Nanobody substitutions against an antibiotic biosynthesis monooxygenase

The target is an antibiotic biosynthesis monooxygenase from Paracoccaceae, or possibly one domain of it. The site is a largely helical, mostly nonpolar surface from V82 to V100, flanked by loop residues L25 and T28.

That is the outline; the sequences follow.

Target: MSTQPATITAEGAGPVLEIVTFRLLDGTDEAAFLTAAAGTEALLRERGSLVRRALVRDADGLWTDVVEWTSIEAAMAAAEAVMSHPDFAPFGAMIDPGTVTMRHAPIRWRMD

Starting nanobody: EVQLVESGGGLVQAGGSLRLSCVASGITRPLLYMAWYRQPPGNERDWVATIFGDVTKYADSVKGRFTVSRDNAKNTLYLQMNSLEPEDTATYYCWDVLSEIWGQGTLVTVSS

Computed backbone of the complex, before any changes:
């Protein structure tokens, strides 16, 4: 597998990591949530600015959705598009919205 | 600066109705992912309703009685509360997921 060299990017000009933590609404079935999350994949890939994504959950039920976008502008545009698209509604409706924390951070270094 | 200001609370008899408003300022994007919470006296803040795009979801305790809606031209989120019960007495807050901002709250008191 070819690995990309580590990349150091100028502030504000390059790829960003979007880090979203949240809890699900009480009584939400995890399998249903993962199905809803999978339902978002095609539209996110269609935008062409998604680099990678992982959706993880710790033992205490805190979920983290980690997404690399090609730019902060791409991340912000994707967030708006997600919230207006019916394919994302099942995913978003299972989340306890008051537990959501979202950060965007420029990637200063990464490796494969 | 992003601000959310709730209004429309007050004293109402059981069986009555109220319509709450949450006016957003400092947000230029549509209000696509928002929620209502309530905090009964001496208790924790409880989720009431979510709006995600055109999809709405409600806590079981309010389903069929409360309706969330929004008017993006007015940057306003609404909560229509019908068939109010004394257990609905609480300070009601709106929450904007993307800005991670709570409103100041509006008190609803439902007398028996």
């Amino acid at each position: 597998m070819s690995t990309q060299p580590a990349t150091i990017t100028a502030e504000g000009a390059g790829p960003v990591l979007e880090i979203v933590t949240f809890r699900l609404l009480d009584g939400t079935d995890e399998a249903a949530f993962l199905t809803a999350a999978a339902g978002t994949e095609a539209l996110l890939r269609e935008r062409g600015s998604l680099v990678r994504r992982a959706l993880v959950r710790d033992a205490d039920g805190l979920w983290t959705d980690v997404v690399e976008w090609t730019s902060i502008e791409a991340a912000m545009a994707a967030a708006e598009a997600v919230m207006s698209h019916p394919d994302f509604a099942p995913f978003g409706a299972m989340i306890d919205p008051g537990t959501v924390t979202m950060r965007h951070a420029p990637i200063r270094w990464r490796m494969d | 600066e992003v601000q959310l200001v709730e209004s429309g609370g007050g004293l109402v008899q059981a069986g009555g109705s109220l319509r709450l408003s949450c006016v957003a300022s400092g947000i230029t994007r549509p209000l696509l992912y928002m929620a209502w919470y309530r905090q009964p006296p001496g208790n924790e803040r409880d989720w009431v309703a979510t709006i995600f795009g055109d999809v709405t979801k409600y806590a079981d305790s309010v389903k069929g009685r409360f309706t969330v809606s929004r008017d993006n031209a007015k940057n306003t989120l609404y909560l229509q509360m019908n068939s109010l019960e004394p257990e609905d007495t609480a300070t009601y807050y709106c929450w904007d997921v993307l800005s991670e901002i709570w409103g100041q709250g509006t008190l609803v008191t439902v007398s028996s």

Numbering runs sequentially along each chain, without an antibody scheme. All structures and effects described here come from computation, and none has been measured experimentally.

At the outset, nanobody L32, Y33, F52 and L98 surround target M83, while Y33, A35, W47, T50, W95 and V97 gather around target P97. Nanobody Y37 hydrogen-bonds to target D96 and the G98 backbone. Each design is compared with the parent sequence, the best one so far, and substitutions always refer to the nanobody.

1. R29→Y + T50→F + G53→Y greatly reduces predicted binding. In the parent, R29 in CDR1 grazes target E80, while in CDR2 T50 rests on target P97 and G53 brushes target M83. No reliable complex emerges, so crowding by the added rings is only a guess.

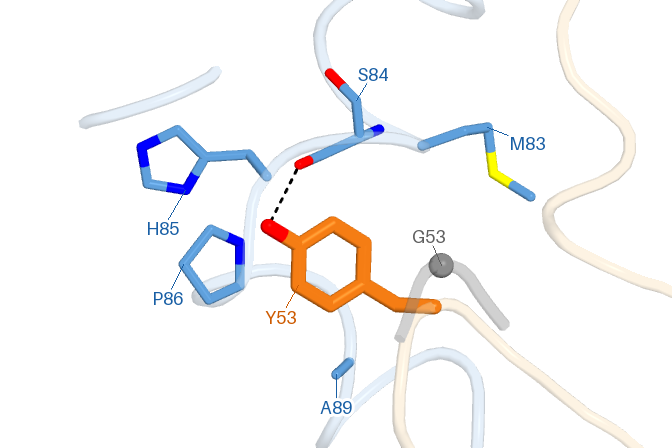
G53→Y near target M83, S84 and H85, with the old side chain gray, the new one orange and target residues blue. These views use one predicted model apiece and draw its polar contacts as dashes; a bond that most other predictions lack is treated as absent in the text.

2. With L32→M + Y33→I + G53→Y + V97→Y, predicted binding falls sharply, and the nanobody cannot be placed with confidence. Isoleucine lacks the hydroxyl that lets Y33 in CDR1 bond to the target G92 backbone. Tyrosine may also be too large where V97 in CDR3 meets target P97 and V100.

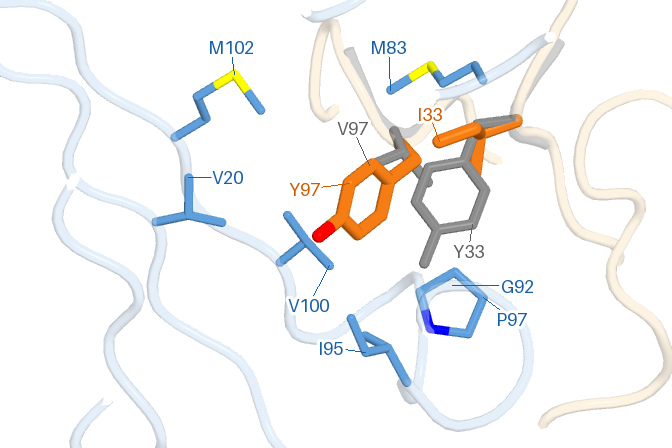
V97→Y and Y33→I, laid onto the parent's pose, near target M83, G92, P97 and V100.

3. L32→F + T50→Q + F52→V greatly improves predicted binding. F32 in CDR1 keeps the leucine's contact with target M83 and extends to S84 and H85. The longer Q50 still lies against target P97, and its amide hydrogen-bonds to the backbone of target A93 and I95. V52 in CDR2 gives up target M83 and G92 but picks up A93. Nearby, Y33 now packs against target F88 and G92, perhaps using space the old ring vacated, although V97 loses target V100. No single substitution can be credited, and all three pass into the new parent sequence.

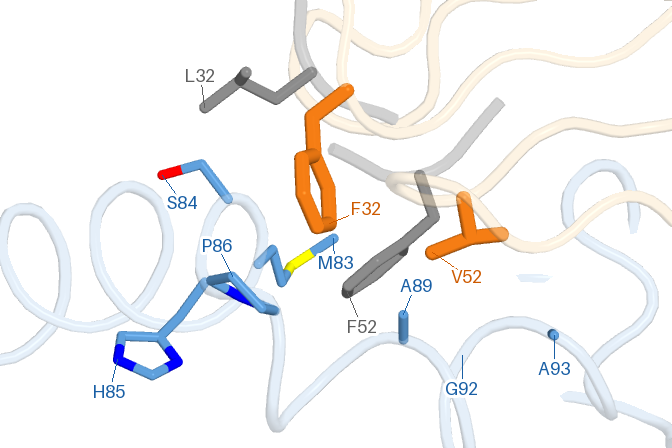
F52→V and L32→F beside target M83, S84, H85, A89 and A93.

4. Predicted binding is far weaker for R29→T + Y33→E + K57→R + L98→M, which yields no dependable pose. In the parent, K57 in CDR2 touches target A93 and L98 in CDR3 touches target M83. Those two substitutions are conservative, so the likelier problem is a charge where Y33 lay among nonpolar residues.

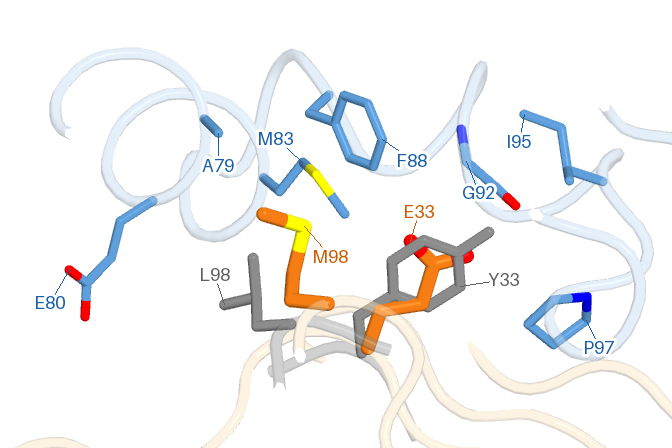
Y33→E and L98→M, laid onto the parent's pose, near target M83, F88 and P97.

5. Y33→V alone reduces predicted binding. Tyrosine spans target M83, F88, G92 and P97, whereas valine reaches only M83 and cannot make the backbone hydrogen bond. Its neighbor F32 also loses target H85. Being hydrophobic is apparently not enough here without the size to bridge the patch.

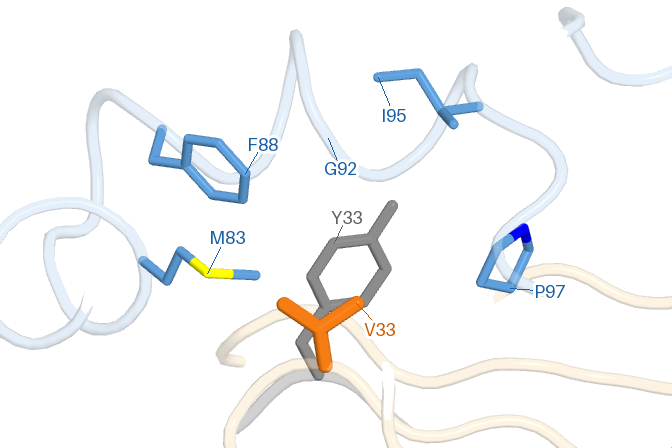
Y33→V with target M83, F88, G92 and P97.

6. R29→N + Y33→I + V97→I brings a large reduction in predicted binding, and the pose shifts. I33 touches only target A79 and M83, I97 leaves target M83 and P97 for E80, and N29 makes only glancing contacts. F32, Y37 and V52 each lose a packing partner, consistent with a nanobody that slips without the ring at 33.

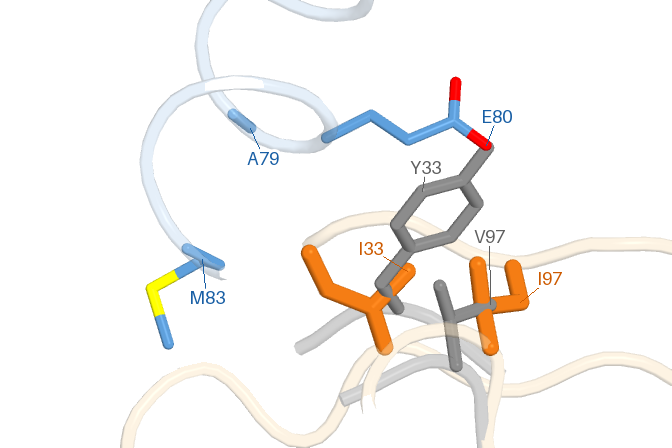
Y33→I and V97→I near target A79, E80 and M83, with the parent laid onto the new pose.

7. For Y33→N + A35→S + W95→Y + L98→Y, predicted binding is much reduced, with no trustworthy arrangement of the chains. Y33, A35 and W95 all pack against target P97 in the parent, and W95 in CDR3 also bonds to its backbone. Making all three smaller or more polar plausibly dismantles the pocket around that proline.

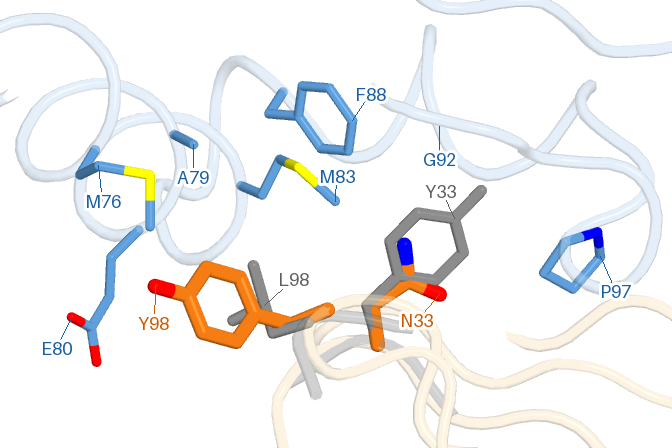
Y33→N and L98→Y, laid onto the parent's pose, near target E80, M83, F88 and P97.

8. R29→Y by itself strongly reduces predicted binding and leaves the pose uncertain. The arginine only skims target E80, so the contacts do not explain an effect this large. The same substitution may have contributed in design 1.

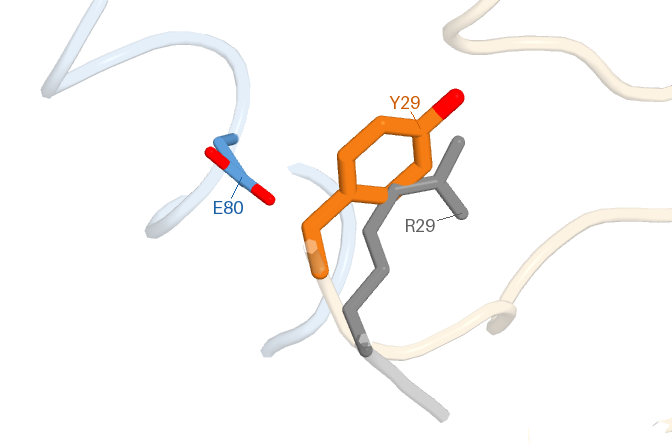
R29→Y, laid onto the parent's pose, near target E80.

9. F32→W + Y33→L + V52→L + L98→H leaves predicted binding greatly reduced. W32 trades target S84 and H85 for F88, and L52 adds target G92. However, L33 retains only target P97, and H98 makes little contact with target M83, against which leucine packed. The extra bulk at 32 and 52 does not seem to compensate.

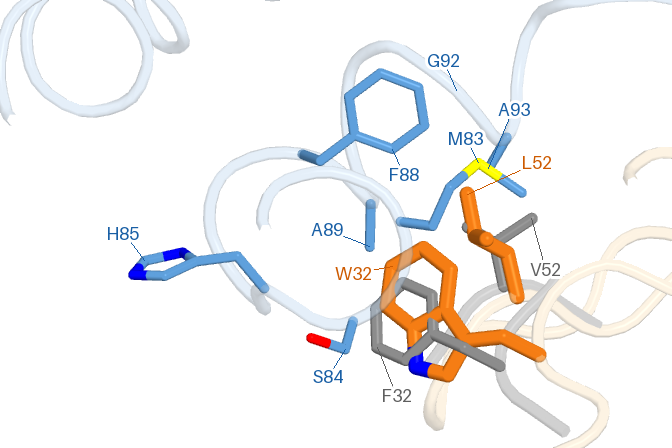
F32→W and V52→L beside target M83, H85, F88, G92 and A93.

10. F32→G + Y33→V + V52→S + E100→D causes a steep drop in predicted binding, and no convincing complex forms. E100 in CDR3 only brushes target M102 in the parent. The other substitutions strip away nonpolar surface that covered target M83, F88 and A89, which probably matters more.

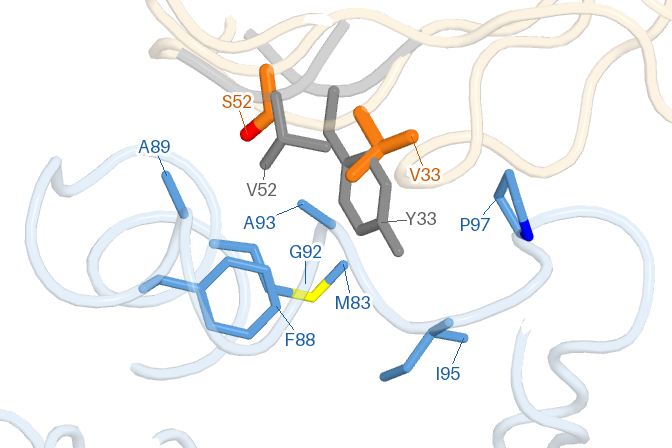
Y33→V and V52→S, laid onto the parent's pose, near target M83, F88, A89 and G92.

11. Predicted binding is greatly reduced by R29→Y + P30→D + F32→K + Q50→T. The pose shifts, and none of the new CDR1 residues holds a steady contact, so the packing of F32 on target M83, S84 and H85 is gone. T50 touches target A93 but lacks the glutamine's backbone hydrogen bonds, presumably because it is too short.

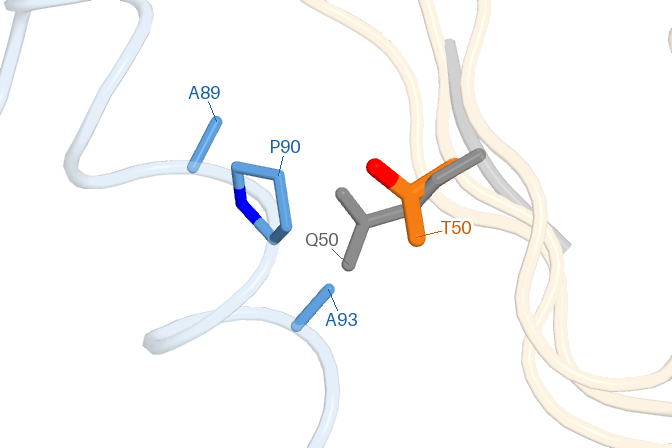
Q50→T near target A89, P90 and A93, with the parent laid onto the new pose.

12. F32→H + Y33→R + A35→V + Q50→N lowers predicted binding severely, without a credible pose to inspect. Polar or charged groups replace both rings over target M83, a likely mismatch. Asparagine keeps the amide of Q50 but may fall short of the backbone at target A93 and I95.

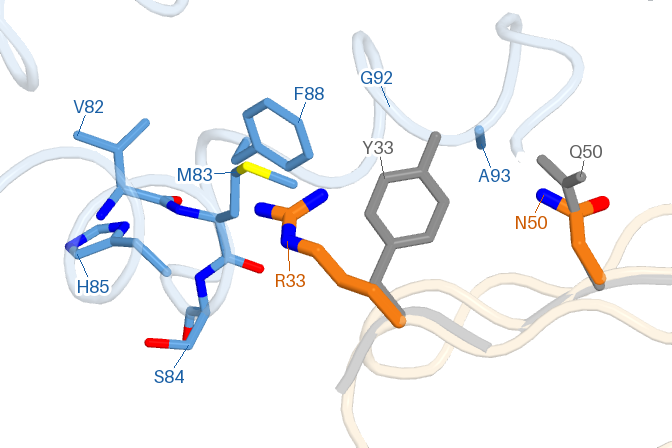
Y33→R and Q50→N, laid onto the parent's pose, near target M83, F88, G92 and A93.

13. With Y33→N + Q50→I + K57→S + L98→K, predicted binding is much reduced and the nanobody docks differently. N33 hydrogen-bonds to target E80, and K98 forms a salt bridge with it. I50 moves to target I72, M76, M102 and H104, and S57 bonds to H104. These contacts replace the original ones, and attractive as they look, the new arrangement fares far worse.

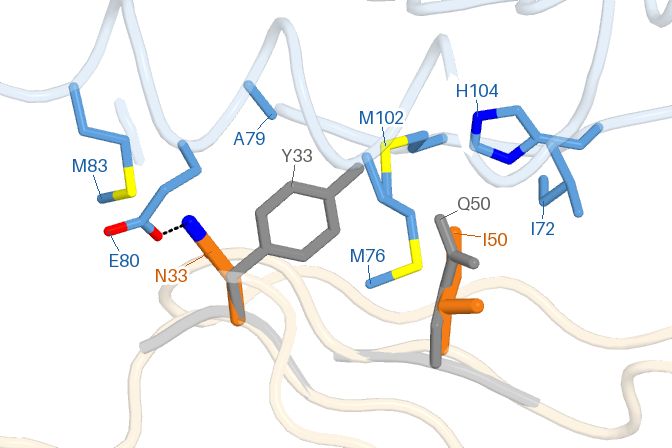
Q50→I and Y33→N near target I72, M76, E80 and H104, with the parent laid onto the new pose.

14. R29→Y + Y33→H + Q50→N greatly weakens predicted binding and gives no reliable placement. Histidine offers target M83 and F88 a smaller, more polar ring, and asparagine shortens the reach of position 50. Since R29→Y alone is already very damaging, little can be inferred about either.

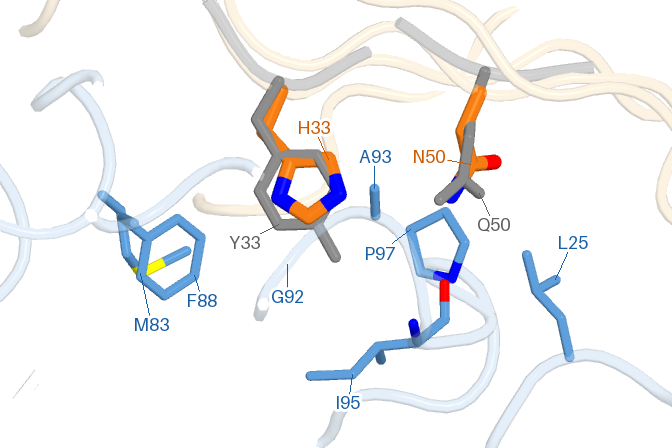
Y33→H and Q50→N, laid onto the parent's pose, near target M83, G92, A93 and I95.

15. A large loss of predicted binding follows F32→N + Q50→T + V52→L + L98→F, and the pose is unresolved. Y33 is intact, so it cannot hold the interface alone. Losing both the F32 ring on target M83 and the Q50 backbone bonds is a plausible cause, though added bulk at 52 or 98 could contribute.

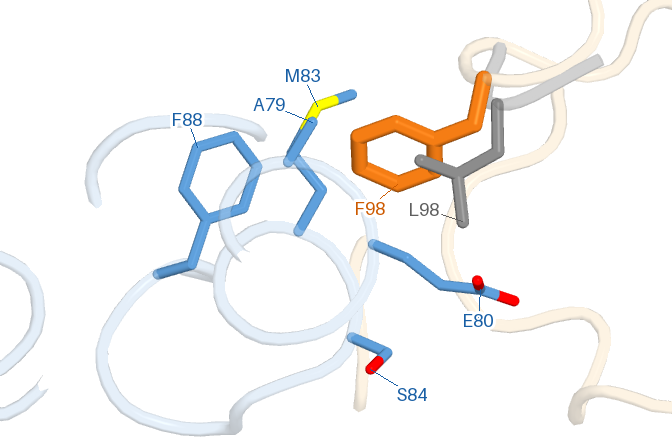
L98→F, laid onto the parent's pose, near target A79, E80 and M83.

16. R29→K + W95→T + L98→Y + E100→D reduces predicted binding. K29 gains a salt bridge with target E80, and Y98 spreads over target A79, M83 and M102. Against that, D100 has no steady contact, and T95 loses the tryptophan's hold on target P97 and G98. Y33 stops packing on target G92 and P97, and Y37 loses its bond to target D96. Gains at the rim seem not to repay losses around the proline.

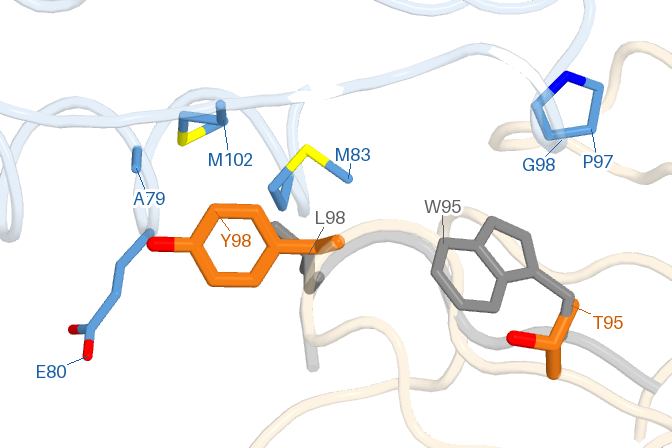
L98→Y and W95→T beside target A79, M83, P97, G98 and M102.

17. Y33→E on its own greatly reduces predicted binding, with no believable complex. A carboxylate among target M83, F88 and P97 would have to shed water without finding a positive partner. This supports the suspicion raised by design 4.

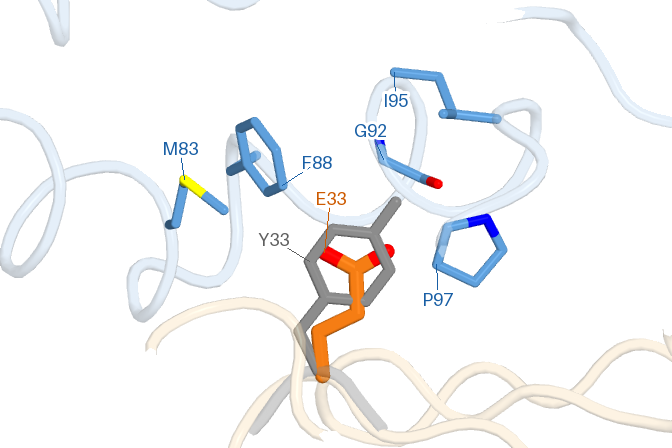
Y33→E, laid onto the parent's pose, near target M83, F88, G92 and P97.

18. Predicted binding is improved by Y33→W. The indole keeps the packing against target M83, F88, G92 and P97 and adds I95, while nanobody V97 packs on target V100. The hydrogen bond to the target G92 backbone disappears, suggesting that broad aromatic coverage matters more than the hydroxyl. W33 joins the parent sequence.

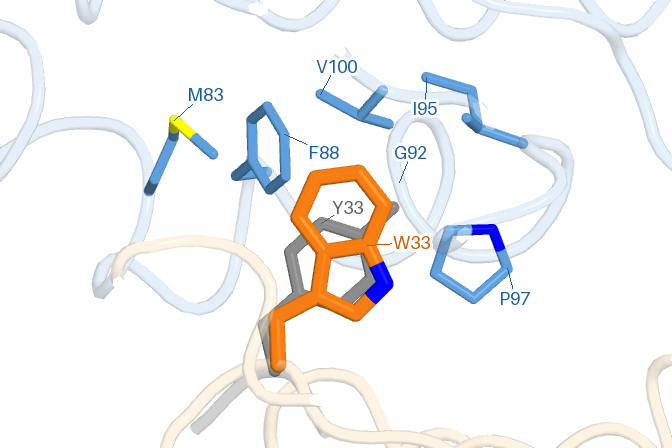
Y33→W among target M83, F88, G92, I95 and P97.

19. K57→R + V97→L + L98→P + E100→Q improves predicted binding. R57 keeps the lysine's contact with target A93, bonds to its backbone and reaches target L25. L97 adds target M83 to P97 and V100, and P98 stays against target M83. Q100 bonds to the backbone of target V100, where the glutamate bonded to that of M102. Longer reach at 57 and 97 may outweigh packing lost by A35, Y37 and V52, but the effects are not separated. All four substitutions are kept.

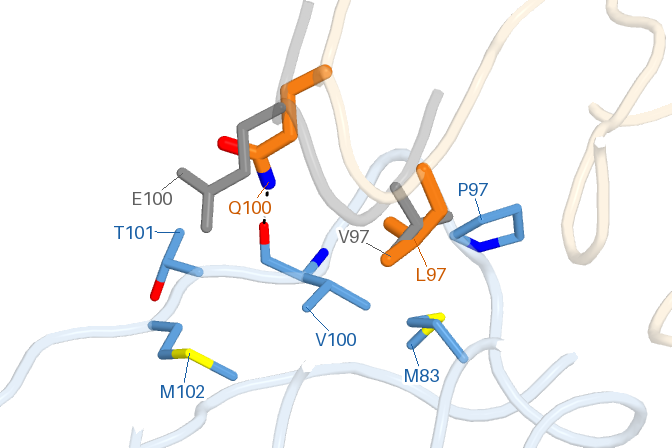
V97→L and E100→Q beside target M83, P97, V100 and M102.

Design 19 is the best overall, with a confidently modelled interface and far better predicted binding than the start. It carries L32→F + Y33→W + T50→Q + F52→V + K57→R + V97→L + L98→P + E100→Q.

Final nanobody: EVQLVESGGGLVQAGGSLRLSCVASGITRPLFWMAWYRQPPGNERDWVAQIVGDVTRYADSVKGRFTVSRDNAKNTLYLQMNSLEPEDTATYYCWDLPSQIWGQGTLVTVSS

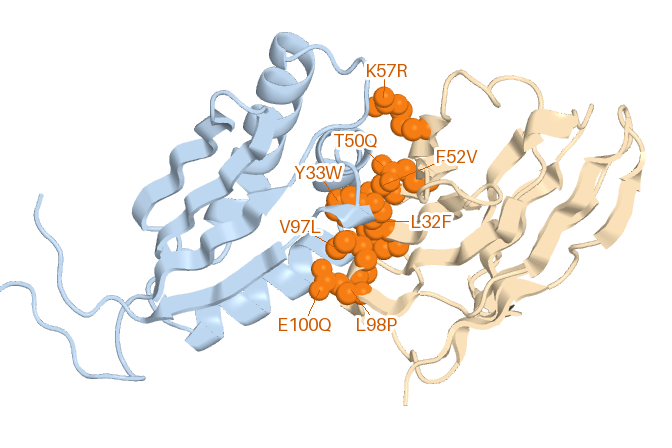
The final complex, with the target pale blue, the nanobody pale orange and side chains that differ from the start as orange spheres.

The predictions favor a nanobody that covers target M83 and P97 with nonpolar side chains and hydrogen-bonds to the nearby backbone. The clearest need is a large aromatic at 33, with tryptophan ahead of tyrosine. Framework Y37 and W47, together with W95, complete the enclosure of target P97. Supported only in combination are phenylalanine at 32, compact valine at 52, leucine at 97 and proline at 98 for packing, and glutamine at 50 and 100 and arginine at 57 for backbone bonds. The predictions argue against a small or acidic residue at 33, tyrosine at 29, and trading central packing for polar contacts with target E80.